# Tuning an antibody Fv against a CHY-type domain-containing protein

The target, a CHY-type domain-containing protein from yeast: MVTVYGAVVDSATRCVHYHTDVDIIAIKFKCCGRYFPCFQCHNEERGHEVERWNWKDLENEEVVLCGSCKKELTFSEYNDGQAQCKFCSAQFNPKCALHYDLYFDLKKETQ

The starting Fv: VH: EVQLVESGGGLMRPGGSLKLSCAASGFTFSENAMSWVRQTPEKRLEWVAYITRGGSFQYYADTEKGRFTISRDNAKNTLYLQLSSLKIEDTAMYYCVRVDFDDYFIEYWGQGTSVTVSS VL: DIKMTQSPSSMYASLGERVTFTCKASQDIIDYISWFQQRPGKSPKTLIYRNSELLDGVPSRFSGSGSGQDYSLTISSLEYEDMGVYFCLQDLALRDTFGGGTKLELK

The site combines a helical stretch of the target, Pro94 to Leu102, with nearby loop residues including His17, Tyr18, Thr20, Val22 and Gln91. Numbering is sequential along each chain and follows no antibody scheme. All structures and binding effects here come from computation, not from laboratory measurement. Each round alters the current lead, which begins as the starting Fv.

## Round 1: heavy-chain Y50E and T52R

Both swaps lie in CDR-H2. Heavy-chain Tyr50 packs on target Lys95 and Leu98, while Thr52 touches target Leu98 and hydrogen-bonds to Asp101. The variant is predicted to bind far worse, and no reliable pose emerges. Two charges beside a greasy leucine may be costly, despite the opposite charges nearby.

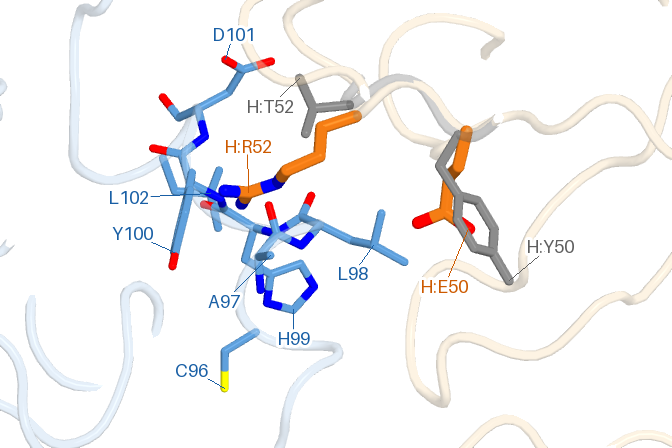
Heavy-chain Y50E and T52R laid onto the earlier pose near target Leu98 and Asp101, with old side chains gray, new ones orange and target residues blue. Throughout, dashed lines are the polar contacts of just the one model drawn; the text goes by what most predictions agree on, which may be fewer bonds.

## Round 2: heavy-chain F57Y and F101V

Heavy-chain Phe57 rests against target Tyr100, Asp101 and Leu106. Heavy-chain Phe101, in CDR-H3, covers target His99 and Leu102, and its backbone hydrogen-bonds to His99. The predicted consequence is severe impairment, with no trustworthy placement. Valine may cover too little surface, or the new hydroxyl may fit poorly.

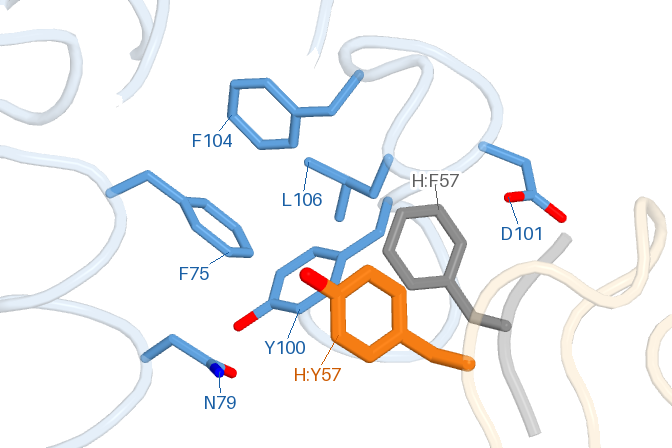
Heavy-chain F57Y with target Tyr100, Asp101 and Leu106.

## Round 3: heavy-chain Y50N and Y59L

Heavy-chain Tyr50 contacts target Lys95 and Leu98. Heavy-chain Tyr59 packs on target Ala97 and Leu98 and hydrogen-bonds to the Ala97 backbone. By the model's reckoning, this is a much weaker binder than the current lead. Its pose is uncertain, but losing both rings plausibly strips cover from target Leu98.

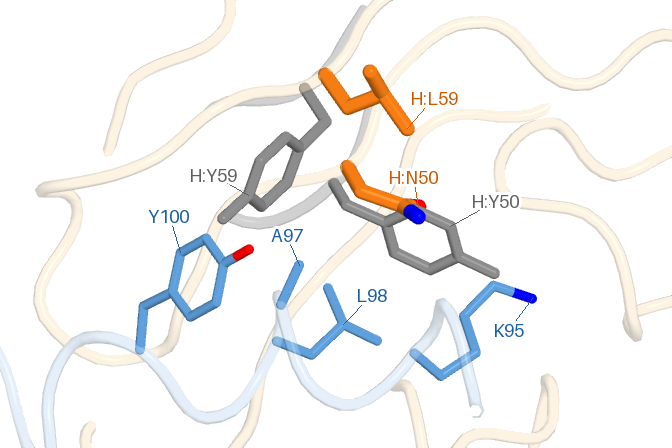
Heavy-chain Y50N and Y59L with target Lys95, Ala97 and Leu98.

## Round 4: heavy-chain S56N and light-chain R50S

Heavy-chain Ser56 hydrogen-bonds to target Asp101, and light-chain Arg50, in CDR-L2, grazes target Thr20. The variant is expected to bind worse.

Heavy-chain Asn56 keeps the bond and packs on target Asp101 and Lys107, but neighboring Gly55 loses its backbone bond to Asp101. Light-chain Ser50 makes no lasting contact. Asparagine may disturb the loop, though either swap could be responsible.

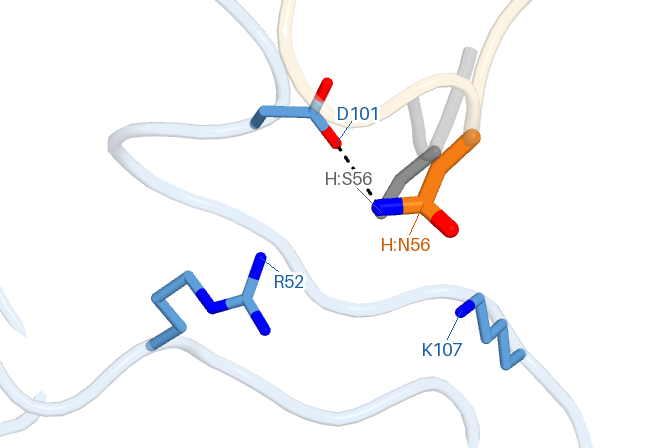
Heavy-chain S56N with target Arg52, Asp101 and Lys107.

## Round 5: light-chain R50K and L94A

Light-chain Arg50 only brushes target Thr20, while Leu94, in CDR-L3, packs on target Lys95 and Leu98. Modelled binding is badly impaired, and no dependable pose results. Lysine preserves the charge, so the lost leucine packing is the likelier, though unconfirmed, cause.

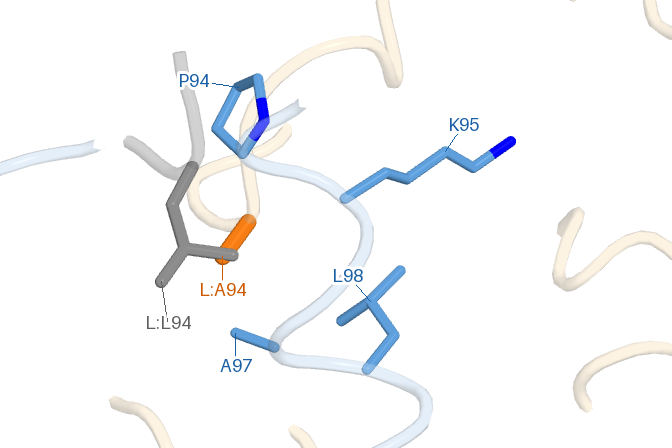
Light-chain L94A with target Lys95, Ala97 and Leu98.

## Round 6: light-chain A93L

Light-chain Ala93 sits in CDR-L3, just touching target Pro94 and Lys95. The model rates the variant a far weaker binder and cannot place it with confidence. This lone swap suggests that the loop has little room for a larger side chain here.

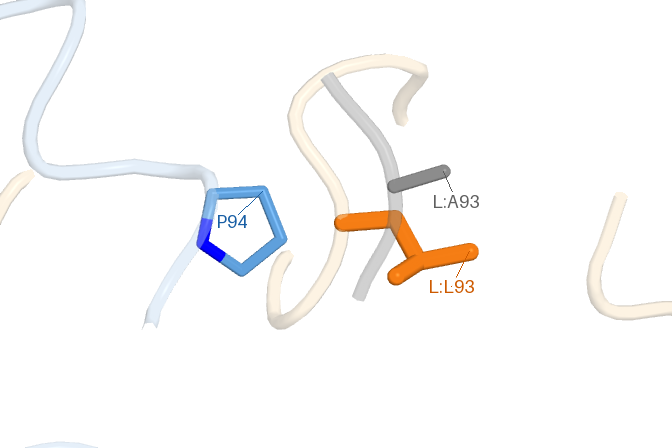
Light-chain A93L with target Pro94.

## Round 7: heavy-chain F101P and light-chain D96E

Heavy-chain Phe101 meets target His99 and Leu102, and light-chain Asp96 forms a salt bridge with target Lys95. The variant is predicted to bind much worse, without a credible pose. Proline lacks both the ring surface of phenylalanine and a backbone NH, while the longer glutamate could misalign the bridge.

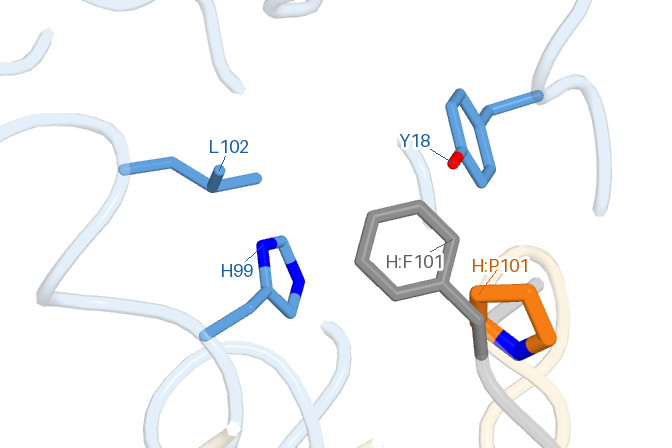
Heavy-chain F101P with target Tyr18, His99 and Leu102.

## Round 8: heavy-chain G54R and Y59L

Heavy-chain Gly54 makes a backbone hydrogen bond to target Asp101, and Tyr59 engages target Ala97 and Leu98. The computed effect is a steep loss of binding, with the pose unresolved. Arginine may strain a turn suited to glycine, but Y59L also features in round 3 and could account for the loss.

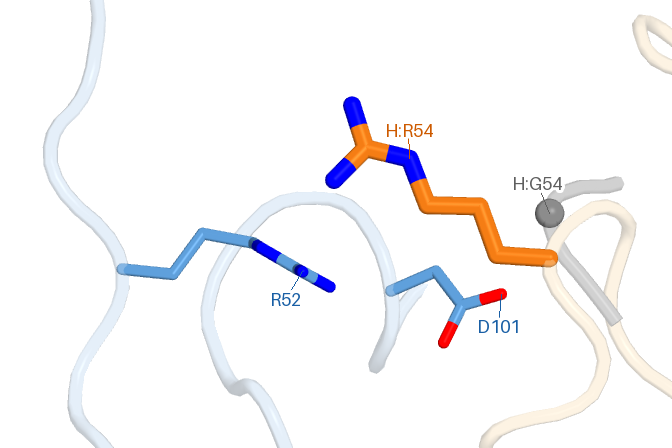
Heavy-chain G54R with target Arg52 and Asp101.

## Round 9: heavy-chain T52N and light-chain A93P

Heavy-chain Thr52 packs on target Leu98 and bonds to Asp101, while light-chain Ala93 skims target Pro94 and Lys95. In the model, this binder is far weaker than the current lead and has no convincing pose. Asparagine may miss threonine's snug fit, or proline may distort CDR-L3.

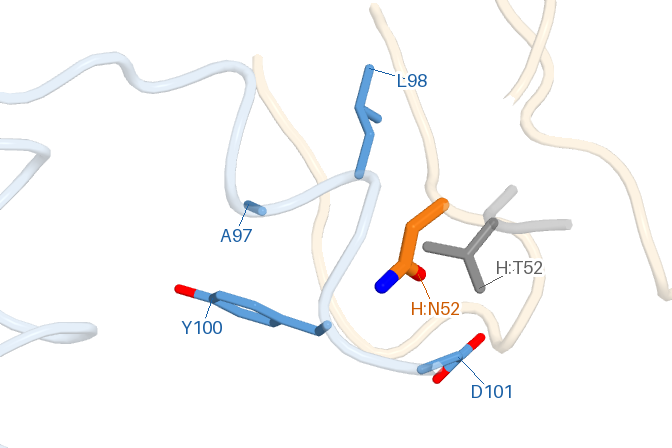
Heavy-chain T52N with target Ala97, Leu98 and Asp101.

## Round 10: light-chain L92F

Light-chain Leu92, in CDR-L3, makes only glancing contact with target Pro94 and Lys95. The L92F variant is predicted to bind better and becomes the current lead.

Light-chain Phe92 packs on target Gln91 and Pro94, and light-chain Leu94 gains contact with target Ala97. Aromatic rings stack well against proline, so the broader side chain probably reaches surface that leucine leaves uncovered.

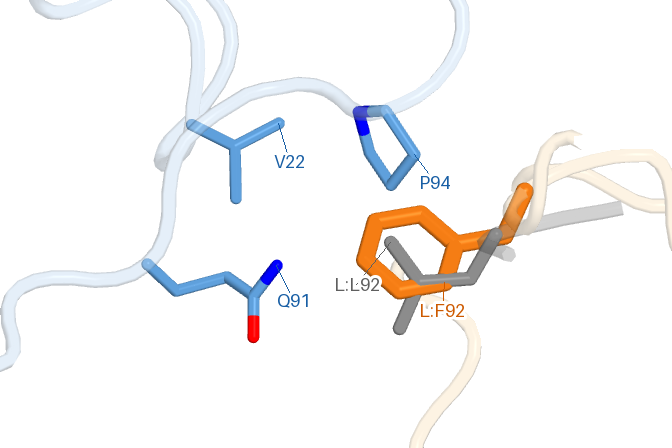
Light-chain L92F with target Val22, Gln91 and Pro94.

## Round 11: heavy-chain R53I and light-chain Y32F

Heavy-chain Arg53 lies against target Leu102. Light-chain Tyr32, in CDR-L1, packs on and hydrogen-bonds to target Thr20. Predicted binding is enhanced, and both swaps carry forward.

Heavy-chain Ile53 keeps the leucine contact, while light-chain Phe32 gives up the hydrogen bond and packs on target Thr20 and Val22. Nonpolar groups may suit both patches better, although their separate contributions are unknown.

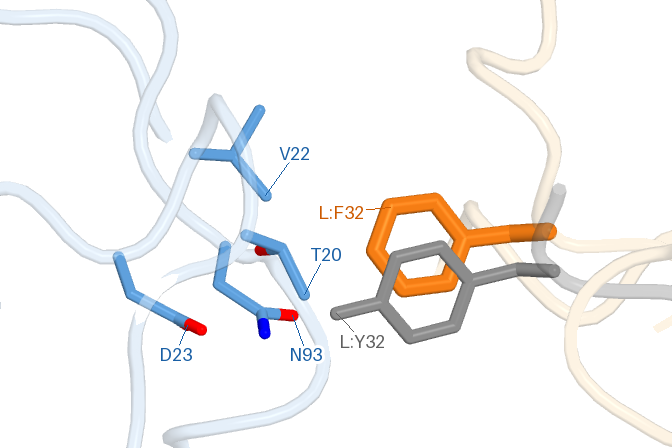
Light-chain Y32F with target Thr20 and Val22.

## Round 12: heavy-chain Y59M

Heavy-chain Tyr59 packs on target Ala97 and Leu98 and bonds to the Ala97 backbone. By the model's reckoning, the variant is a weaker binder than the current lead.

Heavy-chain Met59 finds no stable contact, and Phe57 trades target Asp101 and Leu106 for Ala97. Methionine, like the leucine tried earlier, lacks both ring and hydroxyl, which probably anchor this edge together.

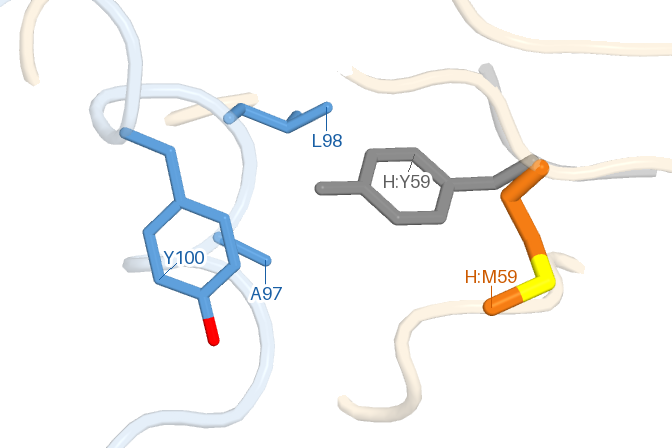
Heavy-chain Y59M with target Ala97, Leu98 and Tyr100.

## Round 13: heavy-chain S56G and D102H

Heavy-chain Ser56 hydrogen-bonds to target Asp101, and heavy-chain Asp102, in CDR-H3, to target Tyr18. The variant is expected to bind better, so the lead takes on both swaps.

Heavy-chain Gly56 holds target Asp101 through its backbone. Heavy-chain His102 packs on target Tyr18, bonds to it through the backbone, and also bonds to the backbone of target His17. Glycine may ease the turn and histidine may grip the target loop more fully, but neither is tested alone.

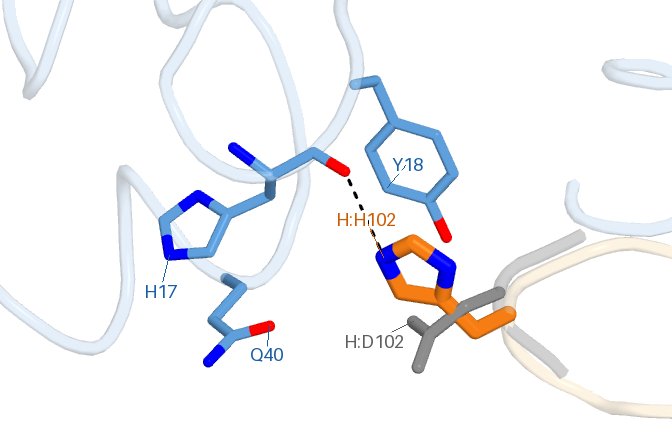
Heavy-chain D102H with target His17, Tyr18 and Gln40.

## Round 14: light-chain R50G and L94Q

Light-chain Arg50 grazes target Thr20, and Leu94 now packs on target Ala97 and Leu98. The predicted result is a large impairment.

Light-chain Gly50 has no consistent contact, and Gln94 scarcely reaches target Ala97. Despite some new packing elsewhere, target Lys95 loses backbone bonds from light-chain Asp91 and Ala93, and contact with heavy-chain Tyr50. As in round 5, removing the leucine may unseat CDR-L3, but both rounds also replace the arginine.

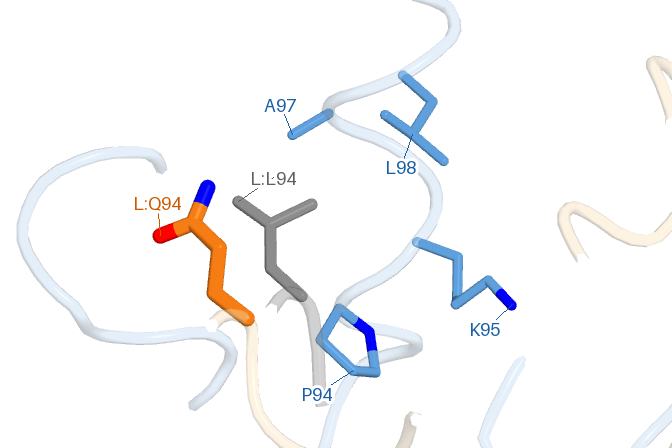
Light-chain L94Q with target Lys95, Ala97 and Leu98.

## Round 15: heavy-chain Y50F and Y104W

Both tyrosines pack on target Lys95 and Leu98, and heavy-chain Tyr104, in CDR-H3, also touches and hydrogen-bonds to target His99. The model judges the variant a weaker binder than the current lead.

Heavy-chain Trp104 keeps those contacts and adds target Tyr18. However, heavy-chain Phe50 loses target Lys95, and Ile53 loses a backbone bond to target Asp101. The missing hydroxyl or the bulkier ring may shift the fit.

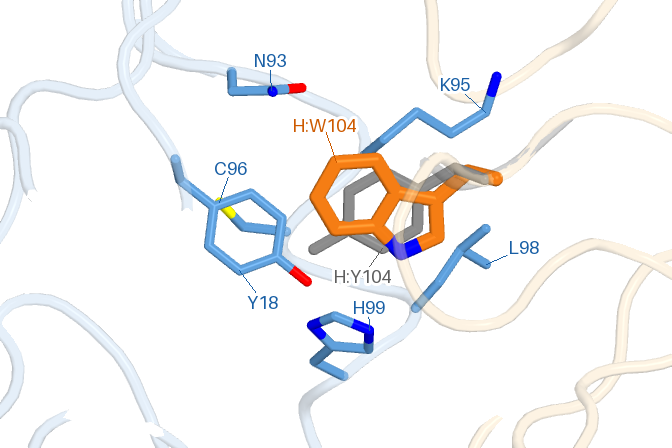
Heavy-chain Y104W with target Tyr18, Lys95, Leu98 and His99.

## Round 16: light-chain F32Y and F92L

These swaps restore two starting residues. Light-chain Phe32 packs on target Thr20 and Val22, and Phe92 on target Val22, Gln91 and Pro94. The variant is predicted to bind far worse.

Light-chain Tyr32 regains its bond to target Thr20 but loses Val22, and Leu92 barely meets the target. In line with round 10, the recovered bond apparently cannot offset the lost packing.

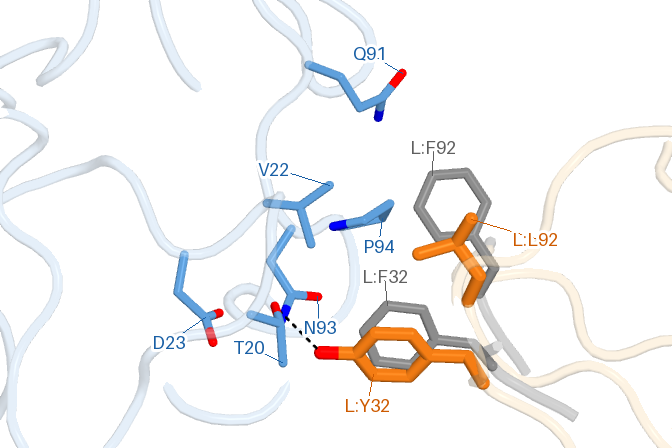
Light-chain F32Y and F92L with target Thr20, Val22, Gln91 and Pro94.

## Round 17: light-chain I30L

Light-chain Ile30, in CDR-L1, lightly touches target Asp21 and Val22. The model predicts essentially no net effect on binding, and the lead stays unchanged. Light-chain Leu30 merely brushes target Val22, so this rim position probably contributes little with either isomer.

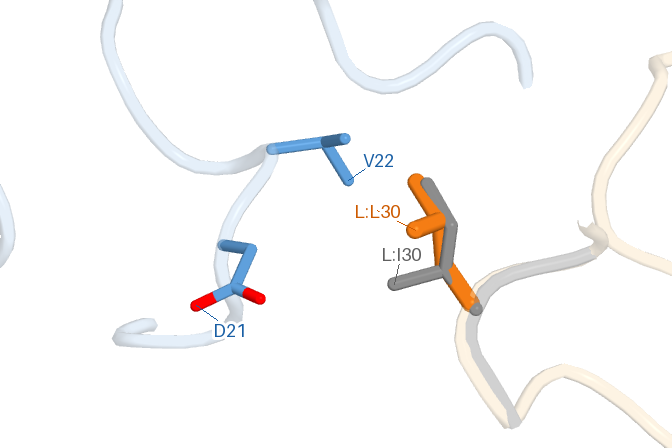
Light-chain I30L with target Asp21 and Val22.

## The resulting design

The best design is the round 13 lead, carrying heavy-chain R53I, S56G and D102H with light-chain Y32F and L92F. It is predicted to bind far better than the starting Fv, with a confidently modelled interface.

Its sequence: VH: EVQLVESGGGLMRPGGSLKLSCAASGFTFSENAMSWVRQTPEKRLEWVAYITIGGGFQYYADTEKGRFTISRDNAKNTLYLQLSSLKIEDTAMYYCVRVDFHDYFIEYWGQGTSVTVSS VL: DIKMTQSPSSMYASLGERVTFTCKASQDIIDFISWFQQRPGKSPKTLIYRNSELLDGVPSRFSGSGSGQDYSLTISSLEYEDMGVYFCLQDFALRDTFGGGTKLELK

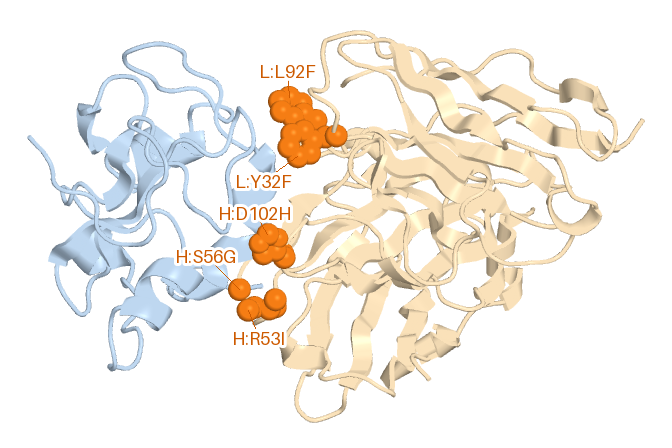
The final complex, with the target pale blue, the binder pale orange and side chains that differ from the start as orange spheres.

## What this target wants

The predictions favor aromatic and nonpolar cover along the target helix. Heavy-chain Tyr50, Tyr59 and Tyr104 and light-chain Leu94 surround target Leu98, while heavy-chain Phe57 and Phe101 cover target Tyr100 and Leu102, respectively.

The helix's charged residues need precise partners in these models. Target Asp101 is held by heavy-chain Thr52 and the backbone of Ile53 and Gly54 to Gly56. Target Lys95 pairs with light-chain Asp96 and the backbone of Asp91 and Ala93.

Beside the helix, the predictions favor rings: light-chain Phe92 on target Pro94, light-chain Phe32 on target Thr20 and Val22, and heavy-chain His102 on target Tyr18. Only Phe92 shows a benefit on its own.

The clearest things to avoid are a bulky side chain at light-chain 93 and the loss of heavy-chain Tyr59. Paired swaps also argue, less firmly, against charged or polar replacements around target Leu98, prolines in the contact loops, and shrinking heavy-chain Phe101.